The target is a bacterial barstar (barnase inhibitor) domain-containing protein.

Target sequence: MKKEITIDGNRIYDKKSFYEEINRVFMYNEEWKLGESLDALDDLFYGGFGCVKVNEEVRLIWKNFKENQQLFGYDFTLNFYREKLQNPQMFDSKLIEKRLKELEEGKGMTYFDMILAIISEHPTIELVKK

Starting nanobody, numbered sequentially along the chain: EVQLVESGGGLVQPGGSLRLSCAASGFGLRRRTMSWVRQAPGKGLEWIGEINSDGSTNYNPSLKSLVTISRDNSKNTLYLQMNSLRAEDTATYYCTAEKNFKFDGGGAMEYWGQGTTVTVSS

Predicted starting complex, target first:
């Protein structure tokens, strides 16, 4: 029987609330919390901590999918990169500037596109868009 | 809010053994190279060793016979076992984690813990 996990997109209205929802549904059995980063999200989908075991097949139901997709779209992603450029001690400014330019030219991925790309790299996860 | 929290330090007699722990939060340690580094009072940083994502280890040759690095992915925790401790092993011990830069565009920075102090006294 495949484990079902539901992301309630109606609870998501910004980056913080997105990761709060991720922690609520995946990390309820841990004393620590997943950080607010795409690379941490990738770690989560490999399994081995939280409620997902290594190689466990999961049916991931994402409610309010289209609204969340719009939320983390072009404008959100522009701001995401601009904020990183304000902290060059932590981030590779040349890489971020390139991604920002690509996004402005219509060639880049939105934040939501990156979330979907992460999910797609994990074949044990079946995404169901609702 | 990546956090690495070392524990298990304290006072130990020469010849004794000690196991240090490093609890990770904010990320899964499974896919990262994790390392132990120490700093004796008044000295520079000394690399102890590392454990890679595939479980393979590398050690400082001068310490190789005295230390073992391991991890428990289900507890998101890194360990350092030290044996046959000497006064010169008195130091603050830190764990470090390689940043994963695939999606977030980070630099070459490592995450560091606050350290745990080991004192080996005769």
């Amino acid at each position: 029987m495949k484990k079902e996990i539901t992301i309630d997109g109606n609870r998501i209205y910004d980056k913080k609330s997105f990761y709060e929802e991720i922690n609520r549904v995946f990390m309820y059995n841990e004393e620590w919390k997943l950080g607010e980063s795409l690379d941490a999200l990738d770690d989560l989908f490999y399994g081995g901590f939280g409620c997902v075991k290594v190689n466990e097949e999961v049916r991931l139901i994402w409610k309010n999918f289209k609204e969340n997709q719009q939320l983390f779209g072009y404008d959100f992603t522009l701001n995401f990169y601009r904020e990183k450029l304000q902290n060059p001690q932590m981030f590779d400014s040349k890489l971020i500037e390139k991604r920002l330019k690509e996004l402005e030219e219509g060639k880049g991925m939105t934040y939501f596109d990156m979330i979907l790309a992460i999910i797609s790299e994990h074949p044990t996860i079946e995404l169901v868009k609702k | 809010e990546v956090q690495l929290v070392e524990s298990g330090g304290g006072l130990v007699q020469p010849g004794g053994s000690l196991r240090l722990s490093c609890a990770a939060s904010g990320f899964g340690l499974r896919r990262r190279t994790m390392s132990w580094v120490r700093q004796a009072p008044g000295k520079g940083l000394e690399w102890i060793g590392e454990i890679n994502s595939d479980g393979s280890t590398n050690y400082n040759p001068s310490l190789k016979s005295l230390v073992t690095i391991s991890r428990d992915n289900s507890k998101n925790t890194l360990y350092l076992q030290m044996n046959s401790l000497r006064a010169e092993d008195t130091a603050t011990y830190y764990c470090t984690a390689e940043k994963n830069f695939k999606f977030d565009g980070g630099g070459a920075m490592e995450y560091w813990g606050q350290g745990t102090t080991v004192t080996v006294s005769s």

All structures here are modelled, and all effects on binding are predicted from them rather than measured.

Trial 1 makes F103W and G105Y in the binder's CDR3, and the computed result is positive for binding. W103 keeps the phenylalanine's packing against target L38, D39, D42 and I118, and also reaches M114 and A117. Y105 keeps a backbone hydrogen bond to target D92 while laying its ring against Y81, L95, I96 and R99. Both plausibly bury more nonpolar surface, though their shares can't be separated. This design becomes the incumbent, the best so far and the base for further edits.

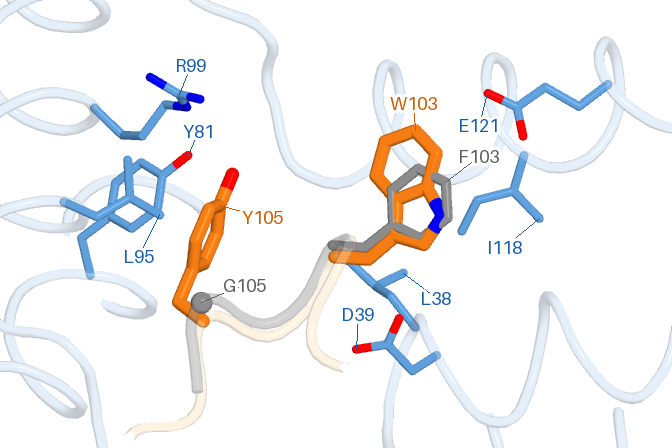
F103W and G105Y with target residues including L38, Y81, L95 and I118; old side chains are gray, new ones orange and target residues blue. Only one of the repeated predictions is pictured each time, with dashes for its possible hydrogen bonds; only those that persist from model to model count as bonds in the text.

With G28V and G106L in trial 2, predicted association seems to deteriorate. In the incumbent, G28's backbone hydrogen-bonds to target D43, and G106 grazes target M90, F91 and D92. The variant can't be placed with confidence, so crowding or lost glycine flexibility is only a guess. Neither edit is kept.

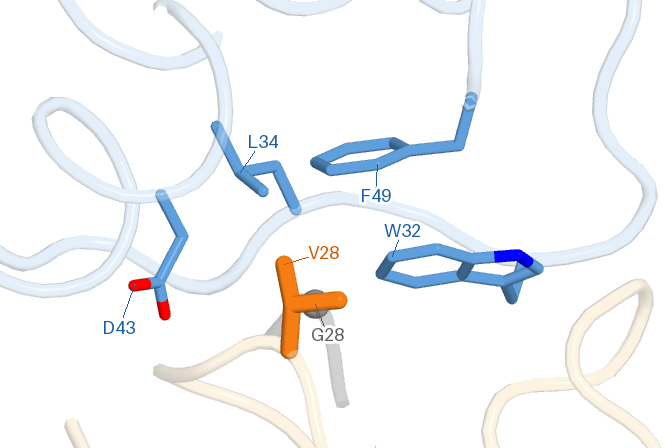
G28V with target W32, L34, D43 and F49.

If G107D is applied, as in trial 3, binding is expected to go up. The glycine's backbone hydrogen bond to target M90 gives way to faint contact with M90 and F91. Meanwhile, binder W103 gains a hydrogen bond to target D42 and packing against E121, while binder Y105 loses its bond to target D92. Any benefit may therefore come indirectly, from the loop resettling. D107 is carried forward.

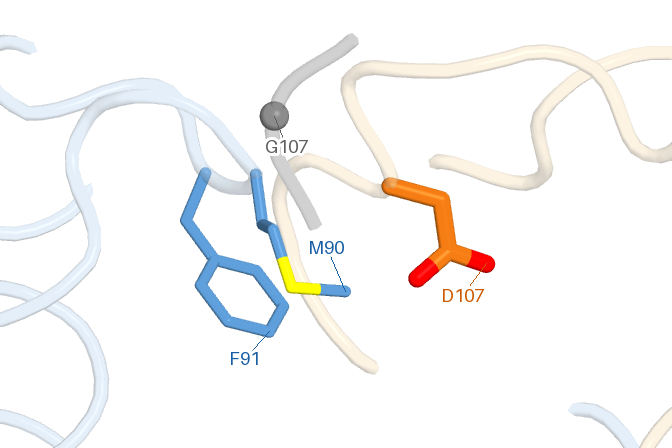
G107D beside target M90 and F91, with the old binder laid onto the new pose.

Here's what L29I and F101Y do in trial 4: they raise predicted affinity. Binder position 29 has no steady target contact before or after, and position 101 goes from none to brushing target D39. The contacts don't explain the gain, but both edits join the incumbent.

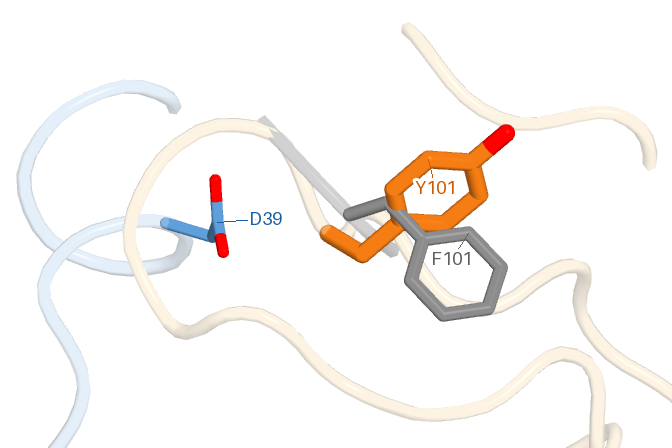
F101Y with target D39.

Per the model, trial 5's N100L and K102S probably impair recognition severely. Binder K102 forms a salt bridge with target E121, whereas serine offers only a hydrogen bond to D39. L100 also gives up the asparagine's packing against target D39. Losing a positive charge beside this acidic surface is a likely cause, although the edits aren't tested apart. The incumbent stays.

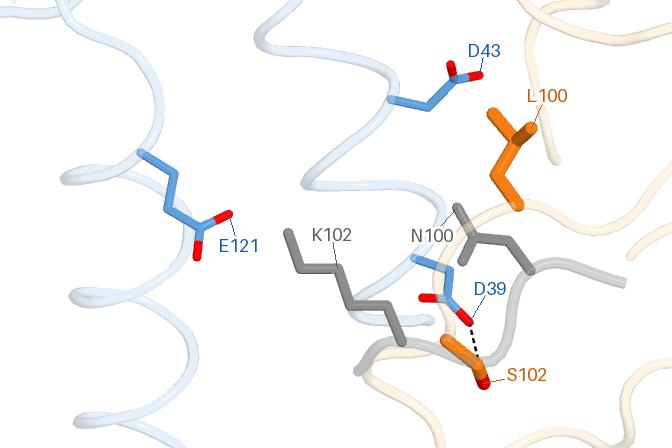
K102S and N100L with target D39, D43 and E121.

Trial 6 pairs K99L with N100L, and against the incumbent the computed outcome is positive. L99 loses the lysine's faint contact with target M90, and L100 only skims target D39. Elsewhere, some contacts go, but binder R31 gains a salt bridge to target D43, R30 bonds to the backbone of target G47, and Y101 settles against target D39. Both edits are kept. Since N100L is acceptable here, suspicion for the previous loss falls more heavily on K102S.

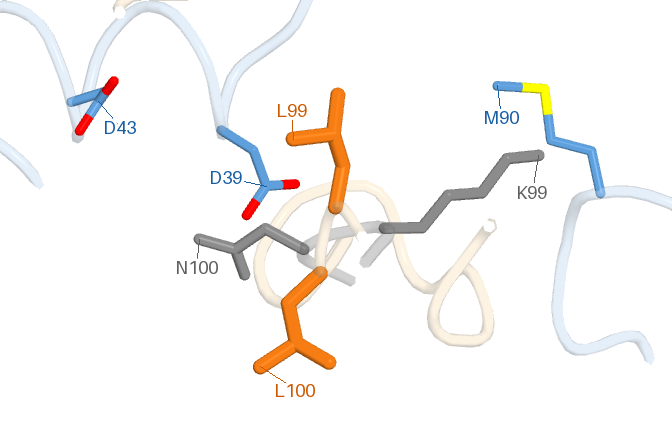
N100L and K99L with target D39, D43 and M90.

With W103V in trial 7, modelled association seems to deteriorate sharply. The tryptophan rests against target L38, D39, D42, A117, I118 and E121. With valine the pose shifts, position 103 meets target L95 instead, and binder D104 loses its hold on target S37 and L38. A short, branched side chain apparently can't fill the space between these helices. W103 stays.

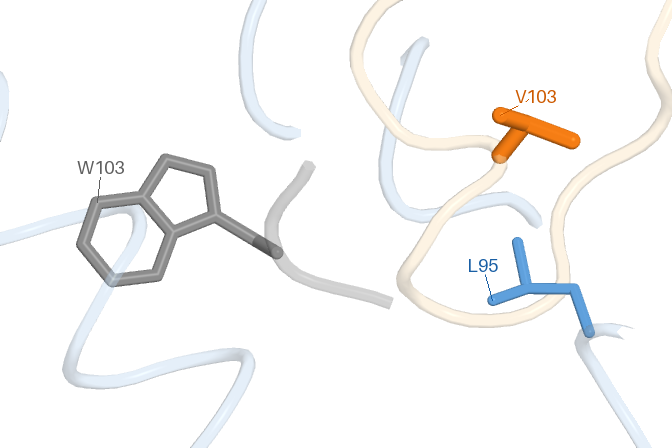
W103V with target L95, the old binder laid onto the new pose.

If Y101R is applied, as in trial 8, binding is predicted to stay about flat. Tyrosine lies against target D39 and M90, while arginine leaves D39 and adds a hydrogen bond to M90's backbone. Gains and losses elsewhere may cancel out, and the incumbent keeps Y101.

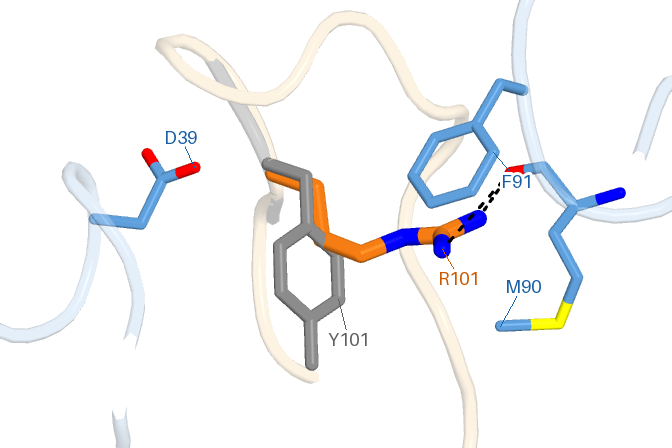
Y101R with target D39, M90 and F91.

Here's what L100R and D107P do in trial 9: they lower predicted affinity. R100, like the leucine, hardly reaches target D39, so its charge finds no firm partner. P107 removes a negative charge near target D92 and rests against M90, but binder D104 loses its salt bridge to target K84. Proline may constrain the loop unfavorably, though either edit could be responsible. Both are dropped.

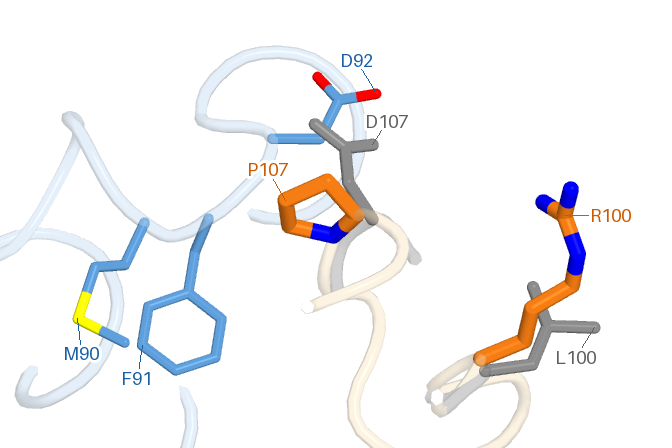
D107P and L100R with target M90, F91 and D92.

Per the model, trial 10's G26Q and R30F, both in CDR1, probably impair recognition greatly. Q26 preserves the backbone hydrogen bonds to target K33 and G35 and adds packing against G35. F30 lies against target G48 and F49, giving up the arginine's hydrogen bond to G47's backbone and its contact with V54. A phenyl ring can't donate that bond, which may account for part of the loss. The incumbent stands.

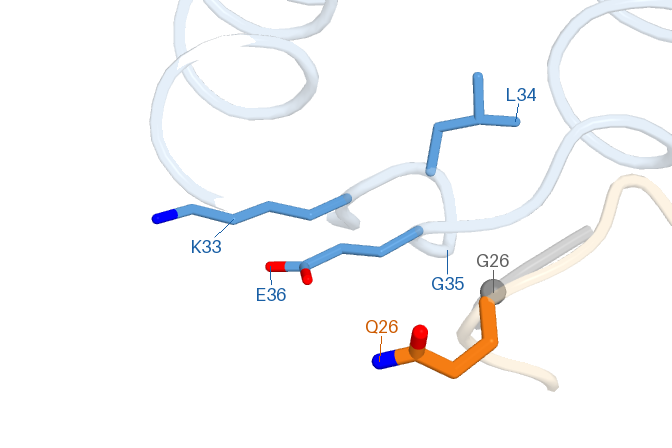
G26Q with target K33, L34, G35 and E36.

Trial 11 makes D107G, and the computed comparison is positive for binding. The aspartate now sits near target D92, a like charge, whereas glycine makes no steady contact. Relief of repulsion is a reasonable reading. This reverses trial 3, but neighboring binder positions 99 to 101 have since changed, so the preference at 107 may depend on context. Glycine returns to the incumbent.

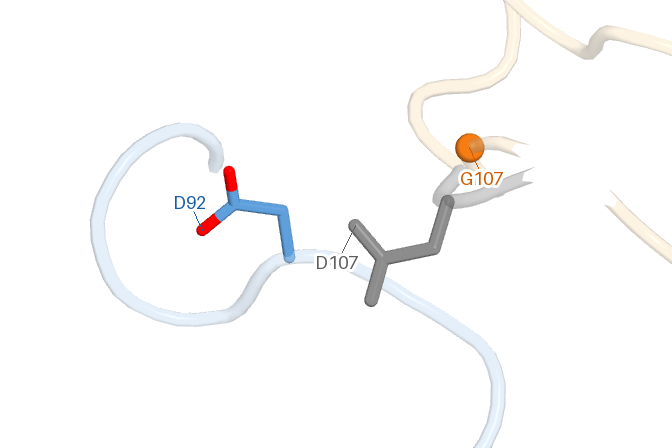
D107G with target D92.

With G26E and W103L in trial 12, predicted association seems to weaken. E26 retains the backbone bonds to target K33 and G35. L103 holds much of the tryptophan's site but no longer reaches target A117. Binder K102 also loses its salt bridge to target E121, and R30 its bond to target G47. A less completely filled site fits the valine result, but G26E may contribute. Neither is kept.

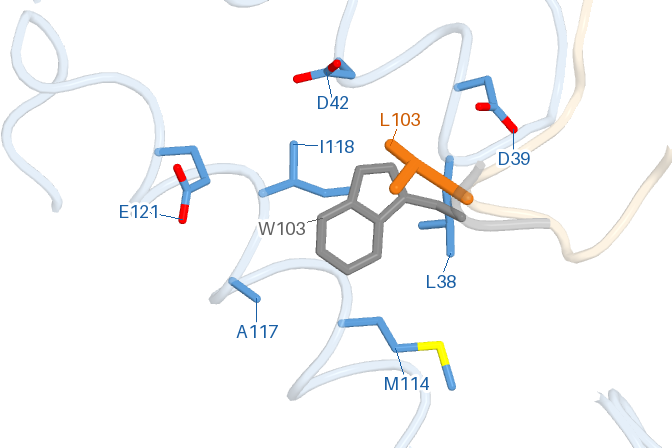
W103L with target residues including L38, D42, A117 and I118.

If Y105S is applied, as in trial 13, binding is expected to stay roughly level. Serine gives up target Y81, L95 and R99, keeps I96, and picks up K84 and F91. The backbone bond to target D92 survives. The ring thus looks dispensable here, though the incumbent retains Y105.

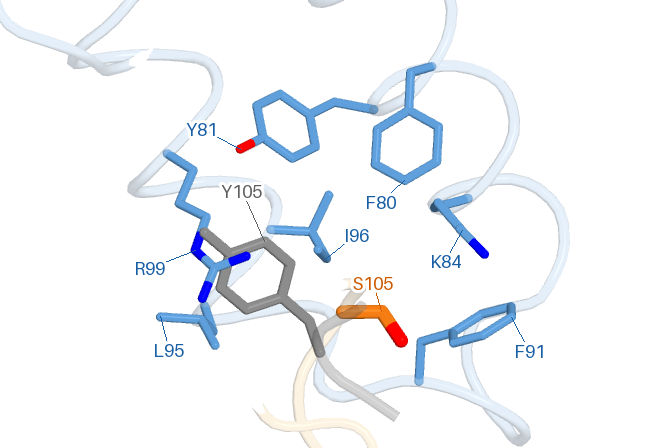
Y105S with target residues including Y81, K84, F91 and I96.

Here's what R30Q and Y105T do in trial 14: they lower predicted affinity substantially. Q30 only brushes target G47, G48 and V54, without the arginine's hydrogen bond. T105 meets target K84 and F91, as serine does, but lacks the backbone bond to D92. The bridge from binder K102 to target E121 also disappears. Both trials that replace R30 fare badly, suggesting it matters, yet neither isolates it. The incumbent is unchanged.

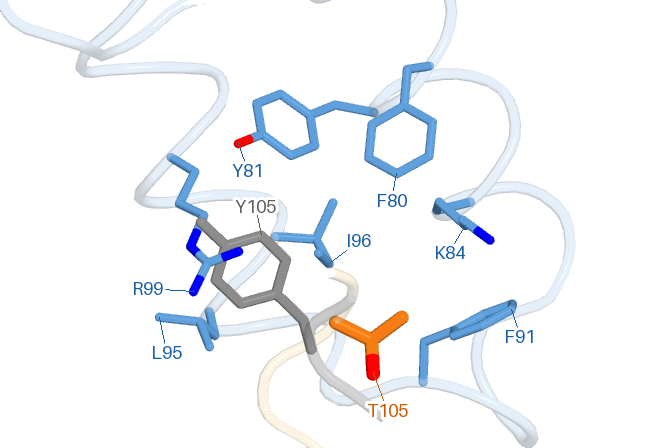
Y105T with target residues including Y81, K84, F91 and L95.

Per the model, trial 15's G26E and M109V probably impair recognition. E26 again keeps its backbone bonds and presses against target G35, while the shorter V109 nearly loses the methionine's contact with target M90. Weaker packing, added negative charge near an acidic target or lost glycine flexibility could each be the cause. Both edits are discarded.

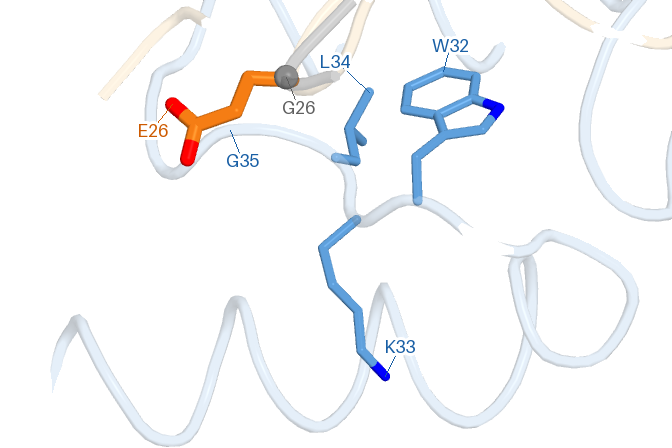
G26E with target W32, K33, L34 and G35.

The best design is the incumbent from trial 11, carrying L29I, K99L, N100L, F101Y, F103W and G105Y. It is predicted to bind far better than the start, with a confidently modelled interface.

Final sequence: EVQLVESGGGLVQPGGSLRLSCAASGFGIRRRTMSWVRQAPGKGLEWIGEINSDGSTNYNPSLKSLVTISRDNSKNTLYLQMNSLRAEDTATYYCTAELLYKWDYGGAMEYWGQGTTVTVSS

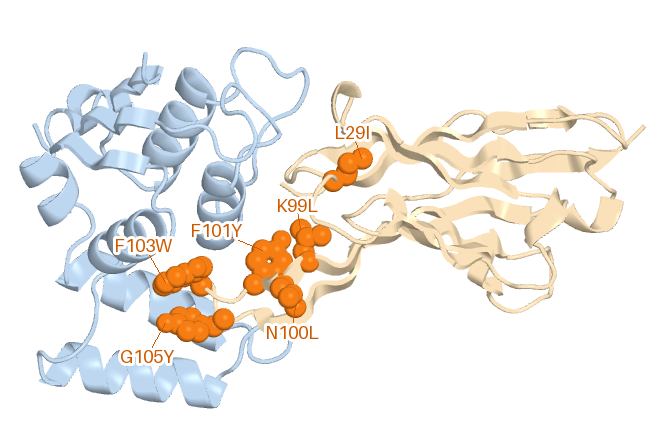
The final complex, with the target pale blue, the binder pale orange and side chains that differ from the start as orange spheres.

The predictions favor a large aromatic side chain at binder position 103, with tryptophan reaching from target L38 and D42 to A117 and I118. Around it, they favor positive charges facing the target's acids: binder K102 against E121, and binder R31 and R32 against D43. Binder R30 appears useful as a long hydrogen-bond donor to target G47. Binder D104 bonds to the target backbone at L38 and D39 and pairs with K84, though it, R31 and R32 are never edited.

On the binder, position 101 accepts tyrosine or arginine, and 105 accepts tyrosine or serine, both of which keep the backbone bond to target D92. The clearest thing to avoid is a small side chain at 103. Paired edits also caution against replacing the binder's R30, K102, M109 or glycines at 26, 28 and 106. In the final loop, the predictions favor glycine at 107 over an acid close to target D92.